Design review of an antibody Fv against ribosomal protein eL27

The target is eL27, a protein of the large ribosomal subunit, here from jawed vertebrates. Its site consists mostly of loops, with a few strand residues and the C-terminal end of the sequence shown.

Target sequence: MGKFMKPGKVVLVLAGRYAGRKGVIVKNIDDGTSDRPYSHALVAGIDRYPRKVTARMGKKKVAKRSKIKSFVKVYNYNHLMPTRYSVDIPLDKTVVNKDVFRDPALKRKARREAKVKFEERYKTGKNKWFFQKLRL

Starting Fv: VH: QVQLVQSGAEVKKPGSSVKVSCKASGGRFKLSYIHWVRQAPGQGLEWIGRILPLLGSTNYNQKFKGRATITADKSTSTAYMELSSLRSEDTAVYYCARLDTKGGSILAYWGQGTLVTVSS VL: QIQLTQSPSSLSASVGDRVTITCSASSSVGYIYWYQQKPGKAPKAWIYYTKNLESGVPSRFSGSGSGTDYTLTISSLQPEDFATYYCQQQYSFPYTFGGGTKVEIK

In silico complex, binder last:
């Protein structure tokens, strides 16, 4: 399991509030920690997916349709399904890390960092599968 | 509440195949791994494999790869395990099971079991 | 694959005895699950993440261990504890169970 849960791997969330959503592994912890004695990972993911955009759309319409609502959360590996896809979206690890969960302000900043970087990547047209909502 | 109901006992001849069903109710069928575990008479538990119904993604114990096929029907919330080229040592009770989604990931929900007897 | 070796394979003890069951992994697994199974029944989830009791499990049960060596302990054996106990790892495929420890009341 650990060889599939590397930073940048796209995963499907299987449990909790964000079940059915896709995310990316930010940090994997294969051997656990004292407070989480099981394999777990920090995931940044998409809560609300962007709408499709085309080359014909004006800048204002593209910006509106490109909005993303993000989340950050720690998951047990058994609540994640690793996909064959990876992304190279550069999340600032000083902002998006496990320590943010101790402080609501830090958690909000981490979600904002993920949102900004996901929206920037979406507008490039890269990683299309990551930005597509799975039909449930 | 999560409930798993399996098909009835079967008697099979060597070389044939068996397909055991597991109908799930409660919970999120499409996003819940269904595991298959067997237990030969007087023996321990043996993991066969699992499926995630949403994507049809499977993992198999290599011991059964090539003989075991796990599938799911999302419209009926039913998982299936088919075992081919049956031998007498495949005589066992076959269970389907699901993980507890509350954080433990232990196999918390089990079907009643399906006895498959392989005799010549 | 990771082999789980349970010891003893069976034991007989009196009501009130302290019982200890071991589970040794062939390589480090981080944590272990335990199941209780009575004859003719499906296994029941018993202990998760090495030491956490499932709902309804009596407090006389405890789990401990790390790395490769794990234990399940019953502090004061009761008649309803007659069963076979299995350990399981979910660290790597294939998921594996220990061979079981049958606990008999003397």
């Amino acid at each position: 399991m650990g060889k599939f849960m590397k930073p940048g791997k796209v995963v499907l969330v299987l449990a909790g509030r964000y079940a059915g959503r896709k995310g990316v592994i930010v940090k994997n912890i294969d051997d656990g920690t004292s407070d989480r004695p099981y394999s777990h990972a920090l995931v940044a993911g998409i809560d609300r997916y962007p709408r499709k955009v085309t080359a014909r759309m004006g800048k204002k319409k593209v910006a509106k349709r490109s909005k993303i609502k993000s989340f950050v959360k720690v998951y047990n590996y058994n609540h994640l399904m690793p996909t064959r896809y990876s992304v190279d979206i550069p999340l600032d690890k000083t902002v998006v890390n496990k320590d943010v969960f101790r402080d609501p302000a830090l958690k909000r900043k981490a979600r904002r960092e993920a949102k900004v970087k996901f929206e920037e990547r979406y507008k490039t047209g890269k990683n299309k599968w990551f930005f597509q909502k799975l039909r449930l | 509440q999560v409930q798993l109901v399996q098909s009835g006992a079967e008697v099979k001849k060597p070389g044939s195949s068996v397909k055991v069903s597991c109908k799930a109710s409660g919970g999120r069928f499409k996003l819940s791994y269904i595991h298959w575990v067997r237990q030969a008479p007087g023996q321990g538990l043996e993991w066969i494999g699992r499926i995630l119904p949403l994507l049809g993604s499977t993992n198999y114990n290599q011991k059964f790869k090539g003989r075991a096929t796990i599938t799911a029907d999302k419209s009926t919330s039913t998982a299936y395990m088919e075992l081919s080229s049956l031998r007498s040592e495949d005589t066992a009770v076959y269970y389907c099971a699901r993980l507890d989604t509350k954080g433990g990931s232990i196999l918390a929900y089990w079907g009643q079991g399906t006895l498959v007897t392989v005799s010549s | 694959q990771i082999q789980l070796t349970q010891s003893p394979s069976s034991l007989s003890a009196s009501v009130g005895d302290r019982v200890t069951i071991t589970c040794s992994a062939s390589s480090s697994v981080g944590y272990i699950y335990w199941y209780q199974q009575k004859p003719g029944k499906a296994p029941k989830a018993w202990i998760y993440y090495t030491k956490n009791l499932e709902s309804g499990v009596p407090s006389r049960f405890s789990g401990s261990g790390s790395g490769t060596d794990y234990t399940l302990t019953i502090s004061s054996l009761q008649p309803e504890d007659f069963a076979t106990y299995y350990c399981q790892q979910q660290y790597s495929f294939p998921y594996t169970f220990g061979g079981g420890t049958k606990v008999e009341i003397k």

All structures and outcomes here come from computation, not from experiment. HC and LC mark the antibody's heavy and light chains, and each chain is numbered sequentially, without an antibody numbering scheme. Each candidate is built on, and compared with, the working design, the best so far.

1. LC p.Tyr49Val, in CDR-L2, ranks lower than the starting design and is dropped. The tyrosine lies against target Tyr38 and hydrogen-bonds to target Asn76, whereas valine only grazes target Pro37. A new backbone hydrogen bond from HC Thr101 to target His79 apparently cannot make up for the lost reach.

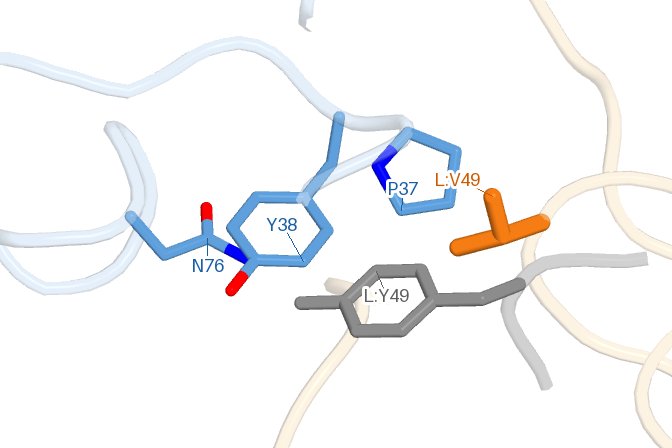
LC p.Tyr49Val beside target Pro37, Tyr38 and Asn76, with the old side chain in gray, the new in orange and target residues in blue. In every panel, a dashed line is a polar contact in that particular model; the text goes by what most predictions agree on, which may be fewer bonds.

2. LC p.Phe93Leu with LC p.Tyr95Trp, both in CDR-L3, scores above the working design and replaces it. LC position 93 has no lasting target contact with either residue. Tryptophan gives up the tyrosine's hydrogen bond to target Asn78 for a marginal contact, and HC Ser105 stops packing against that asparagine. These contacts do not explain the gain.

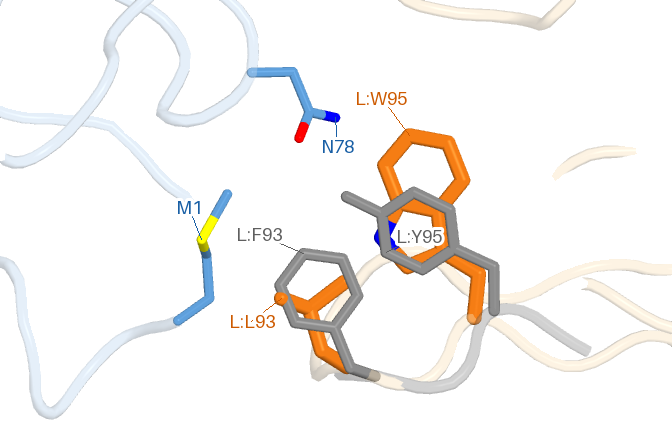
LC p.Tyr95Trp and LC p.Phe93Leu with target Met1 and Asn78.

3. The combination of HC p.Leu31Ile, LC p.Gln90Asp and LC p.Tyr91Lys ranks about level and is not adopted. In CDR-H1, isoleucine keeps target Ala19 and Gly20 but loses Leu136. In CDR-L3, aspartate preserves the hydrogen bond to target Asn78, while lysine trades the one to target Asp31 for glancing contacts. HC Ser105 picks up target Asn76 and Asn78, so gains and losses may cancel.

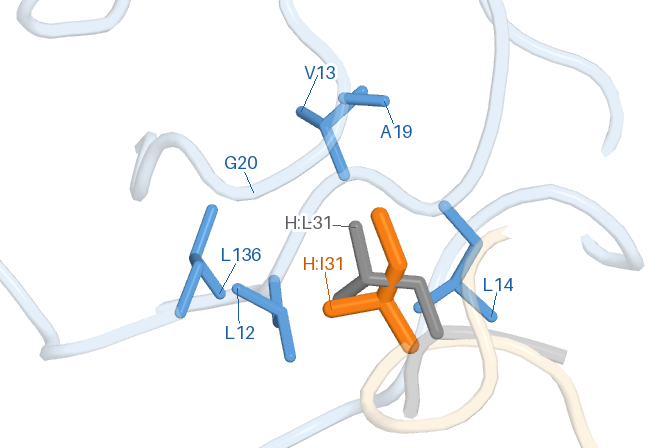
HC p.Leu31Ile among target Leu14, Ala19, Gly20 and Leu136.

4. Together, HC p.Arg28Ser and LC p.Tyr91Trp are predicted to be highly damaging, and both are discarded. Serine, in CDR-H1, loses the long arginine's hydrogen bond to the backbone of target Gly16. Tryptophan rests against target Asp31 without the hydrogen bond that tyrosine supplies. Either polar loss could contribute.

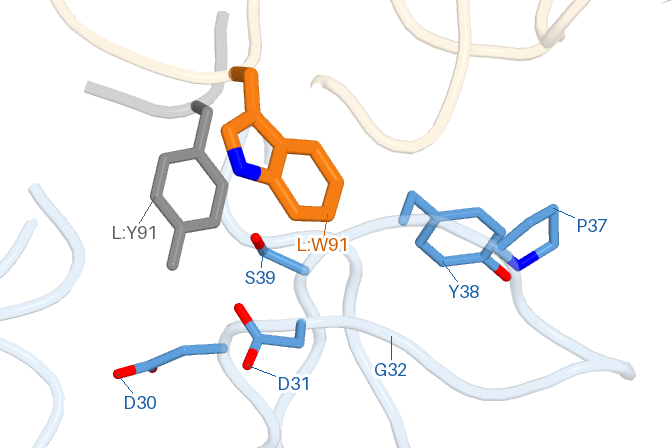
LC p.Tyr91Trp near target Asp30, Asp31 and Tyr38.

5. LC p.Tyr31Ser, in CDR-L1, outperforms the working design in silico and is carried forward. The tyrosine packs against target Pro37 and Tyr38. Serine instead hydrogen-bonds to the backbone of that proline through both its own backbone and its side chain. A small polar residue probably lets the loops approach closely enough to pair.

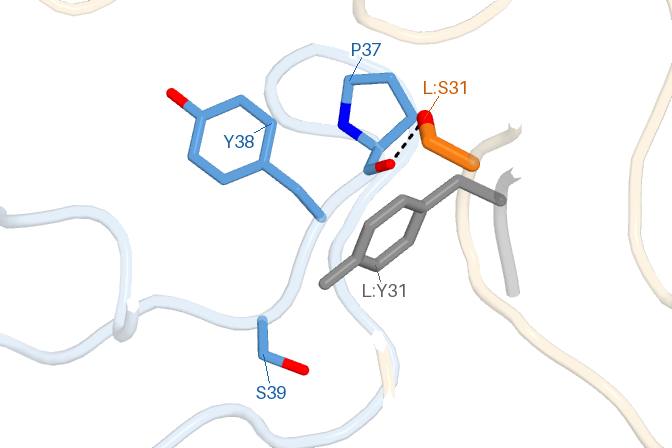
LC p.Tyr31Ser beside target Pro37, Tyr38 and Ser39.

6. A candidate carrying HC p.Leu31Ile, HC p.Tyr33Phe and LC p.Gln90Asn ranks higher and becomes the working design. Isoleucine retains target Ala19, Gly20 and Leu136. Phenylalanine, in CDR-H1, adds target Met81 to the existing contact with Leu14, a greasy surface that plausibly suits a ring with no hydroxyl. LC Asn90 keeps the hydrogen bond to target Asn78 and adds one from its backbone, while HC Thr101 pairs backbone to backbone with target Gly16. This comparison alone cannot divide the credit.

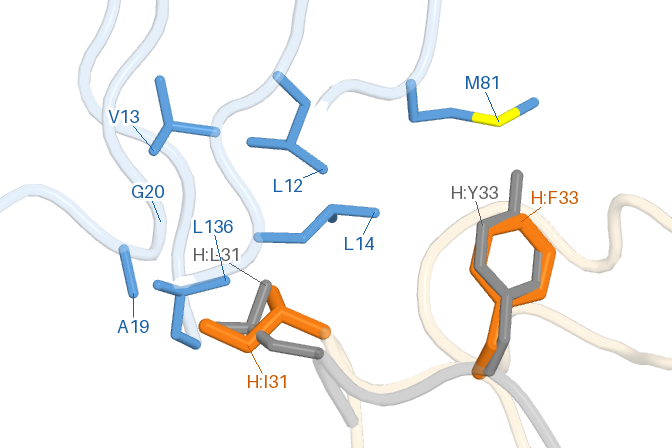
HC p.Leu31Ile and HC p.Tyr33Phe with target Leu14, Ala19, Met81 and Leu136.

7. HC p.Gly103Asn plus LC p.Tyr91Lys is predicted to be tolerated, with no real gain, so the working design stands. Lysine turns the hydrogen bond with target Asp31 into a salt bridge. However, the CDR-H3 asparagine loses glycine's faint contact with target His79, and HC Arg28 releases target Gly16, which may offset the charge pairing.

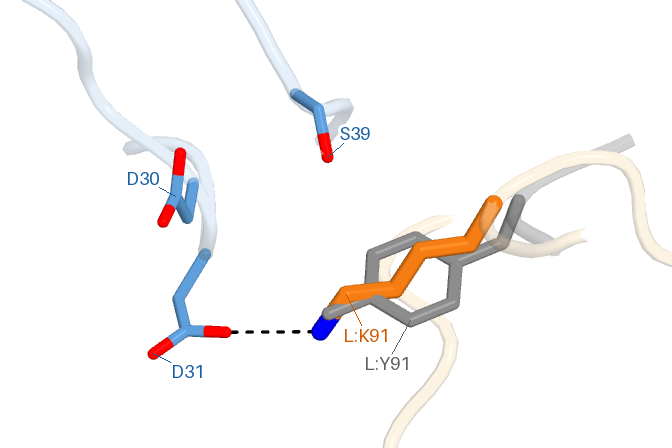
LC p.Tyr91Lys near target Asp30, Asp31 and Ser39.

8. With HC p.Ile31Leu and LC p.Ser31Asn, the candidate scores far below the working design and is set aside. Leucine loses target Leu136. Asparagine packs against target Pro37 and still hydrogen-bonds to it, but the pairing of backbones disappears. In CDR-H3, HC Thr101 loses its bond to target Gly16, and HC Ser105 switches from target Asn78 to Asn76. Either mutation could be responsible.

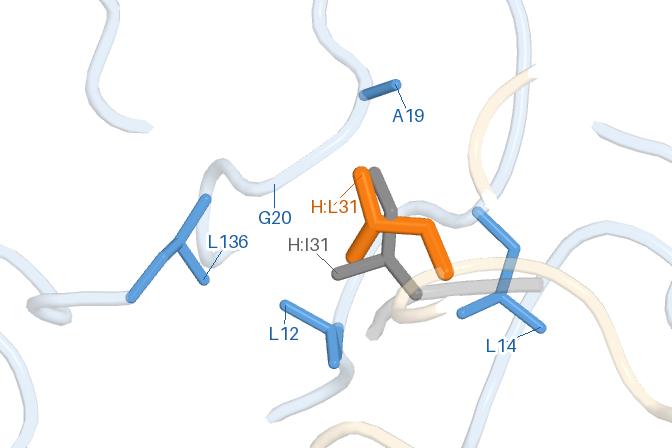
HC p.Ile31Leu with target Ala19, Gly20 and Leu136.

9. HC p.Arg28Ile, HC p.Lys102Arg and HC p.Gly104Phe jointly underperform in silico by a wide margin, and none is kept. Isoleucine has no side-chain donor for the target Gly16 backbone and merely brushes target Leu136. In CDR-H3, HC position 102 still has no stable contact, and HC position 104 still only skims target His79. Neighboring residues gain packing and backbone hydrogen bonds with that histidine, but losing the arginine or a flexible glycine may cost more.

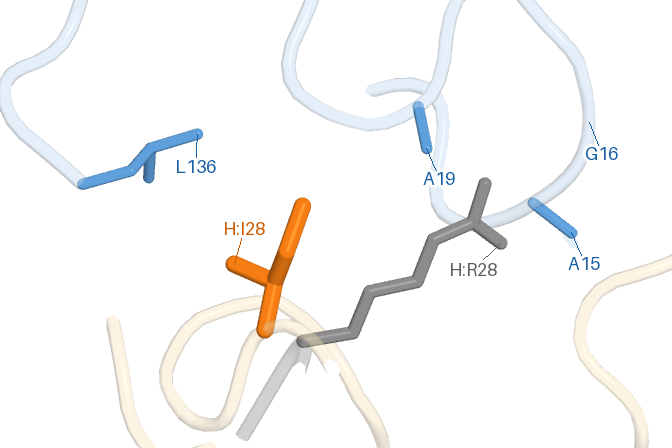
HC p.Arg28Ile near target Ala15, Gly16, Ala19 and Leu136.

10. Pairing HC p.Phe33Thr with LC p.Tyr33Ser ranks far lower, leaving the working design unchanged. Threonine scarcely reaches target Leu14 and Met81, which the ring covers, and the CDR-L1 serine loses a slight contact with target Asn76. HC Arg28 and HC Ile31 also let go of target Gly16 and Leu136, respectively, although HC Thr101 gains target Ala15. Reduced hydrophobic burial is a plausible cause, but is not isolated.

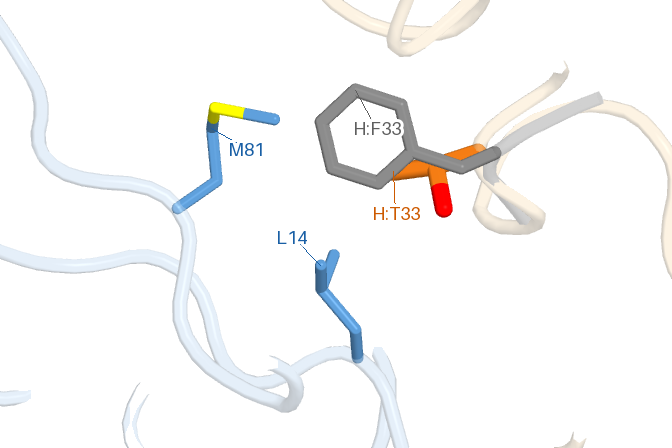
HC p.Phe33Thr beside target Leu14 and Met81.

11. On its own, HC p.Ile31Leu is predicted to be strongly damaging and is rejected. Both isomers pack against target Ala19, Gly20 and Leu136, yet with leucine, HC Arg28 and HC Thr101 lose their hydrogen bonds to target Gly16. Beta-branched isoleucine may help position the surrounding loops. Its advantage could depend on context, since candidate 3 includes it without a net gain.

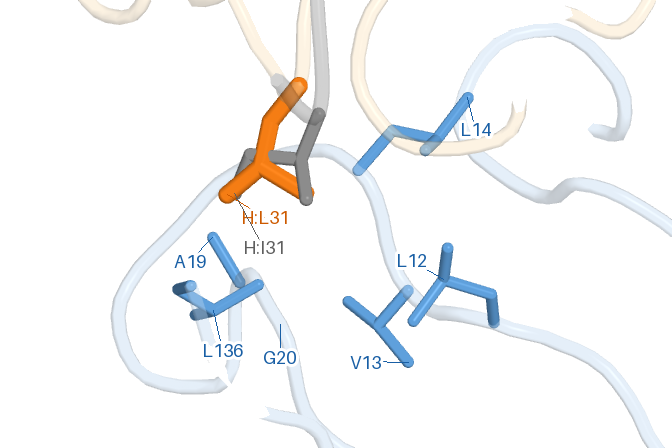
HC p.Ile31Leu among target Leu12, Leu14, Ala19, Gly20 and Leu136.

12. HC p.Leu55Phe combined with LC p.Tyr91Lys is predicted to be advantageous, and both enter the working design. In CDR-H2, leucine hardly meets target Met81, while the larger phenylalanine packs against both it and target Leu12. Lysine again replaces the hydrogen bond to target Asp31 with a salt bridge. The level results with this lysine in candidates 3 and 7 hint that the ring matters, but neither mutation is tested alone.

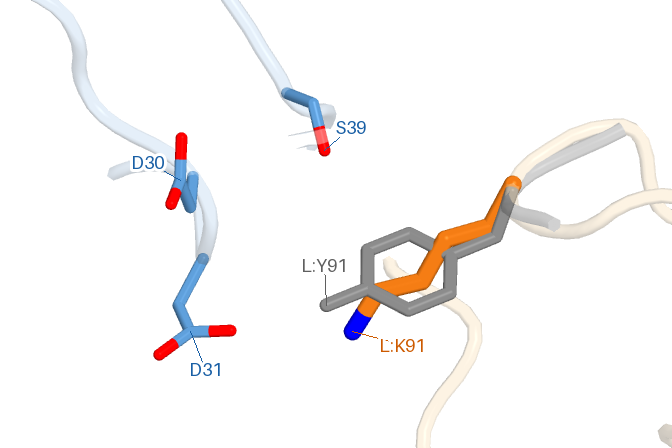
LC p.Tyr91Lys with target Asp30, Asp31 and Ser39.

13. The set of HC p.Ile31Leu, LC p.Gly30Asn and LC p.Trp95Tyr scores far below the working design and is not retained. Leucine adds contacts with target Leu12 and Gly20. Where the CDR-L1 glycine only grazes target Pro37, asparagine hydrogen-bonds to target Ser39 and the Asp30 backbone and lies against Asp31 and Tyr38. LC position 95 exchanges a light touch on target Asn78 for packing against Met1. Meanwhile, HC Phe55, Thr101 and Ser105 lose target Met81, Gly16 and Asn78, respectively. As in candidate 11, the leucine may unsettle the HC loops, and the added contacts do not rescue the design.

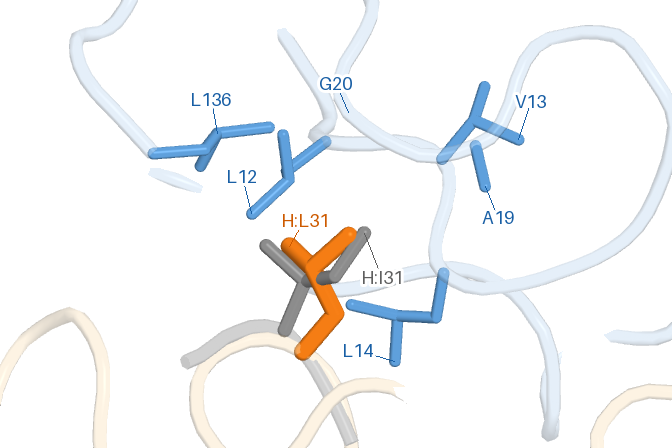
HC p.Ile31Leu beside target Leu12, Ala19, Gly20 and Leu136.

14. HC p.Thr101Ile with LC p.Tyr49Ile scores about the same as the working design, which stays. HC Ile101 loses the backbone bond to target Gly16, only skimming it and Ala15. LC Ile49 gives up the hydrogen bond to target Asn76 but packs against Pro37 and Tyr38, while LC Ser31 loses its backbone pairing with that proline. Keeping target Tyr38 covered may explain why isoleucine is tolerated here while valine ranks lower in candidate 1, though the backgrounds differ.

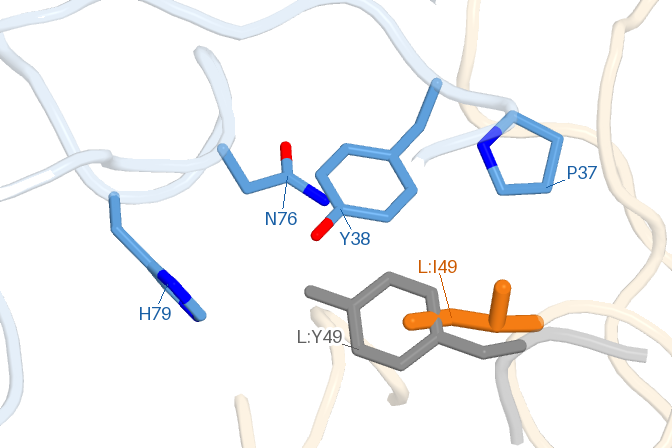
LC p.Tyr49Ile with target Pro37, Tyr38, Asn76 and His79.

The best design overall is candidate 12, which ranks far higher than the start and has a confidently predicted interface. It carries HC p.Leu31Ile, p.Tyr33Phe and p.Leu55Phe, together with LC p.Tyr31Ser, p.Gln90Asn, p.Tyr91Lys, p.Phe93Leu and p.Tyr95Trp.

Final Fv: VH: QVQLVQSGAEVKKPGSSVKVSCKASGGRFKISFIHWVRQAPGQGLEWIGRILPLFGSTNYNQKFKGRATITADKSTSTAYMELSSLRSEDTAVYYCARLDTKGGSILAYWGQGTLVTVSS VL: QIQLTQSPSSLSASVGDRVTITCSASSSVGSIYWYQQKPGKAPKAWIYYTKNLESGVPSRFSGSGSGTDYTLTISSLQPEDFATYYCQQNKSLPWTFGGGTKVEIK

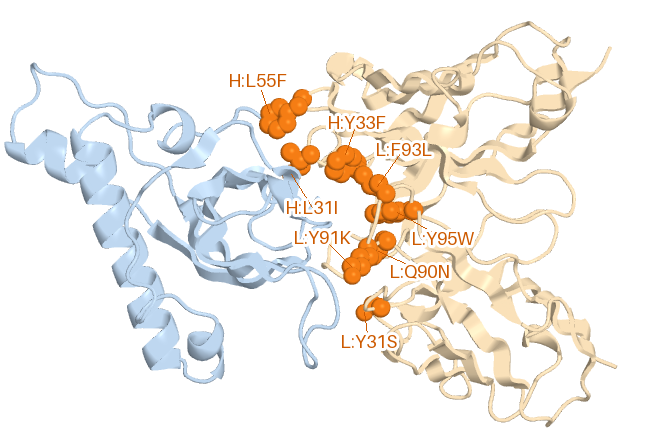
The whole final complex, with the target in pale blue, the Fv in pale orange and side chains that differ from the start as orange spheres.

The predictions favor hydrophobic HC side chains over the target's nonpolar patch: HC Phe33 and Leu52 on target Leu14 and Met81, HC Phe55 on target Leu12 and Met81, and beta-branched HC Ile31 on target Ala19 and Leu136. HC Lys30 and Leu54 also cover that terminal leucine. Nearby, HC Arg28 and the backbone of HC Thr101 hydrogen-bond to the backbone of target Gly16.

Across the rest of the site, they favor mostly polar partners: small LC Ser31 at the backbone of target Pro37, LC Asn90 and HC Ser105 at target Asn78, and a cation or hydrogen-bond donor at LC position 91 for target Asp31. LC position 49 appears to need enough bulk to reach target Tyr38.

The clearest predicted liabilities are leucine at HC position 31 and, less severely, valine at LC position 49 and tyrosine at LC position 31. Replacing HC Arg28 or shrinking HC Phe33 also looks risky, although that evidence comes only from combined mutations.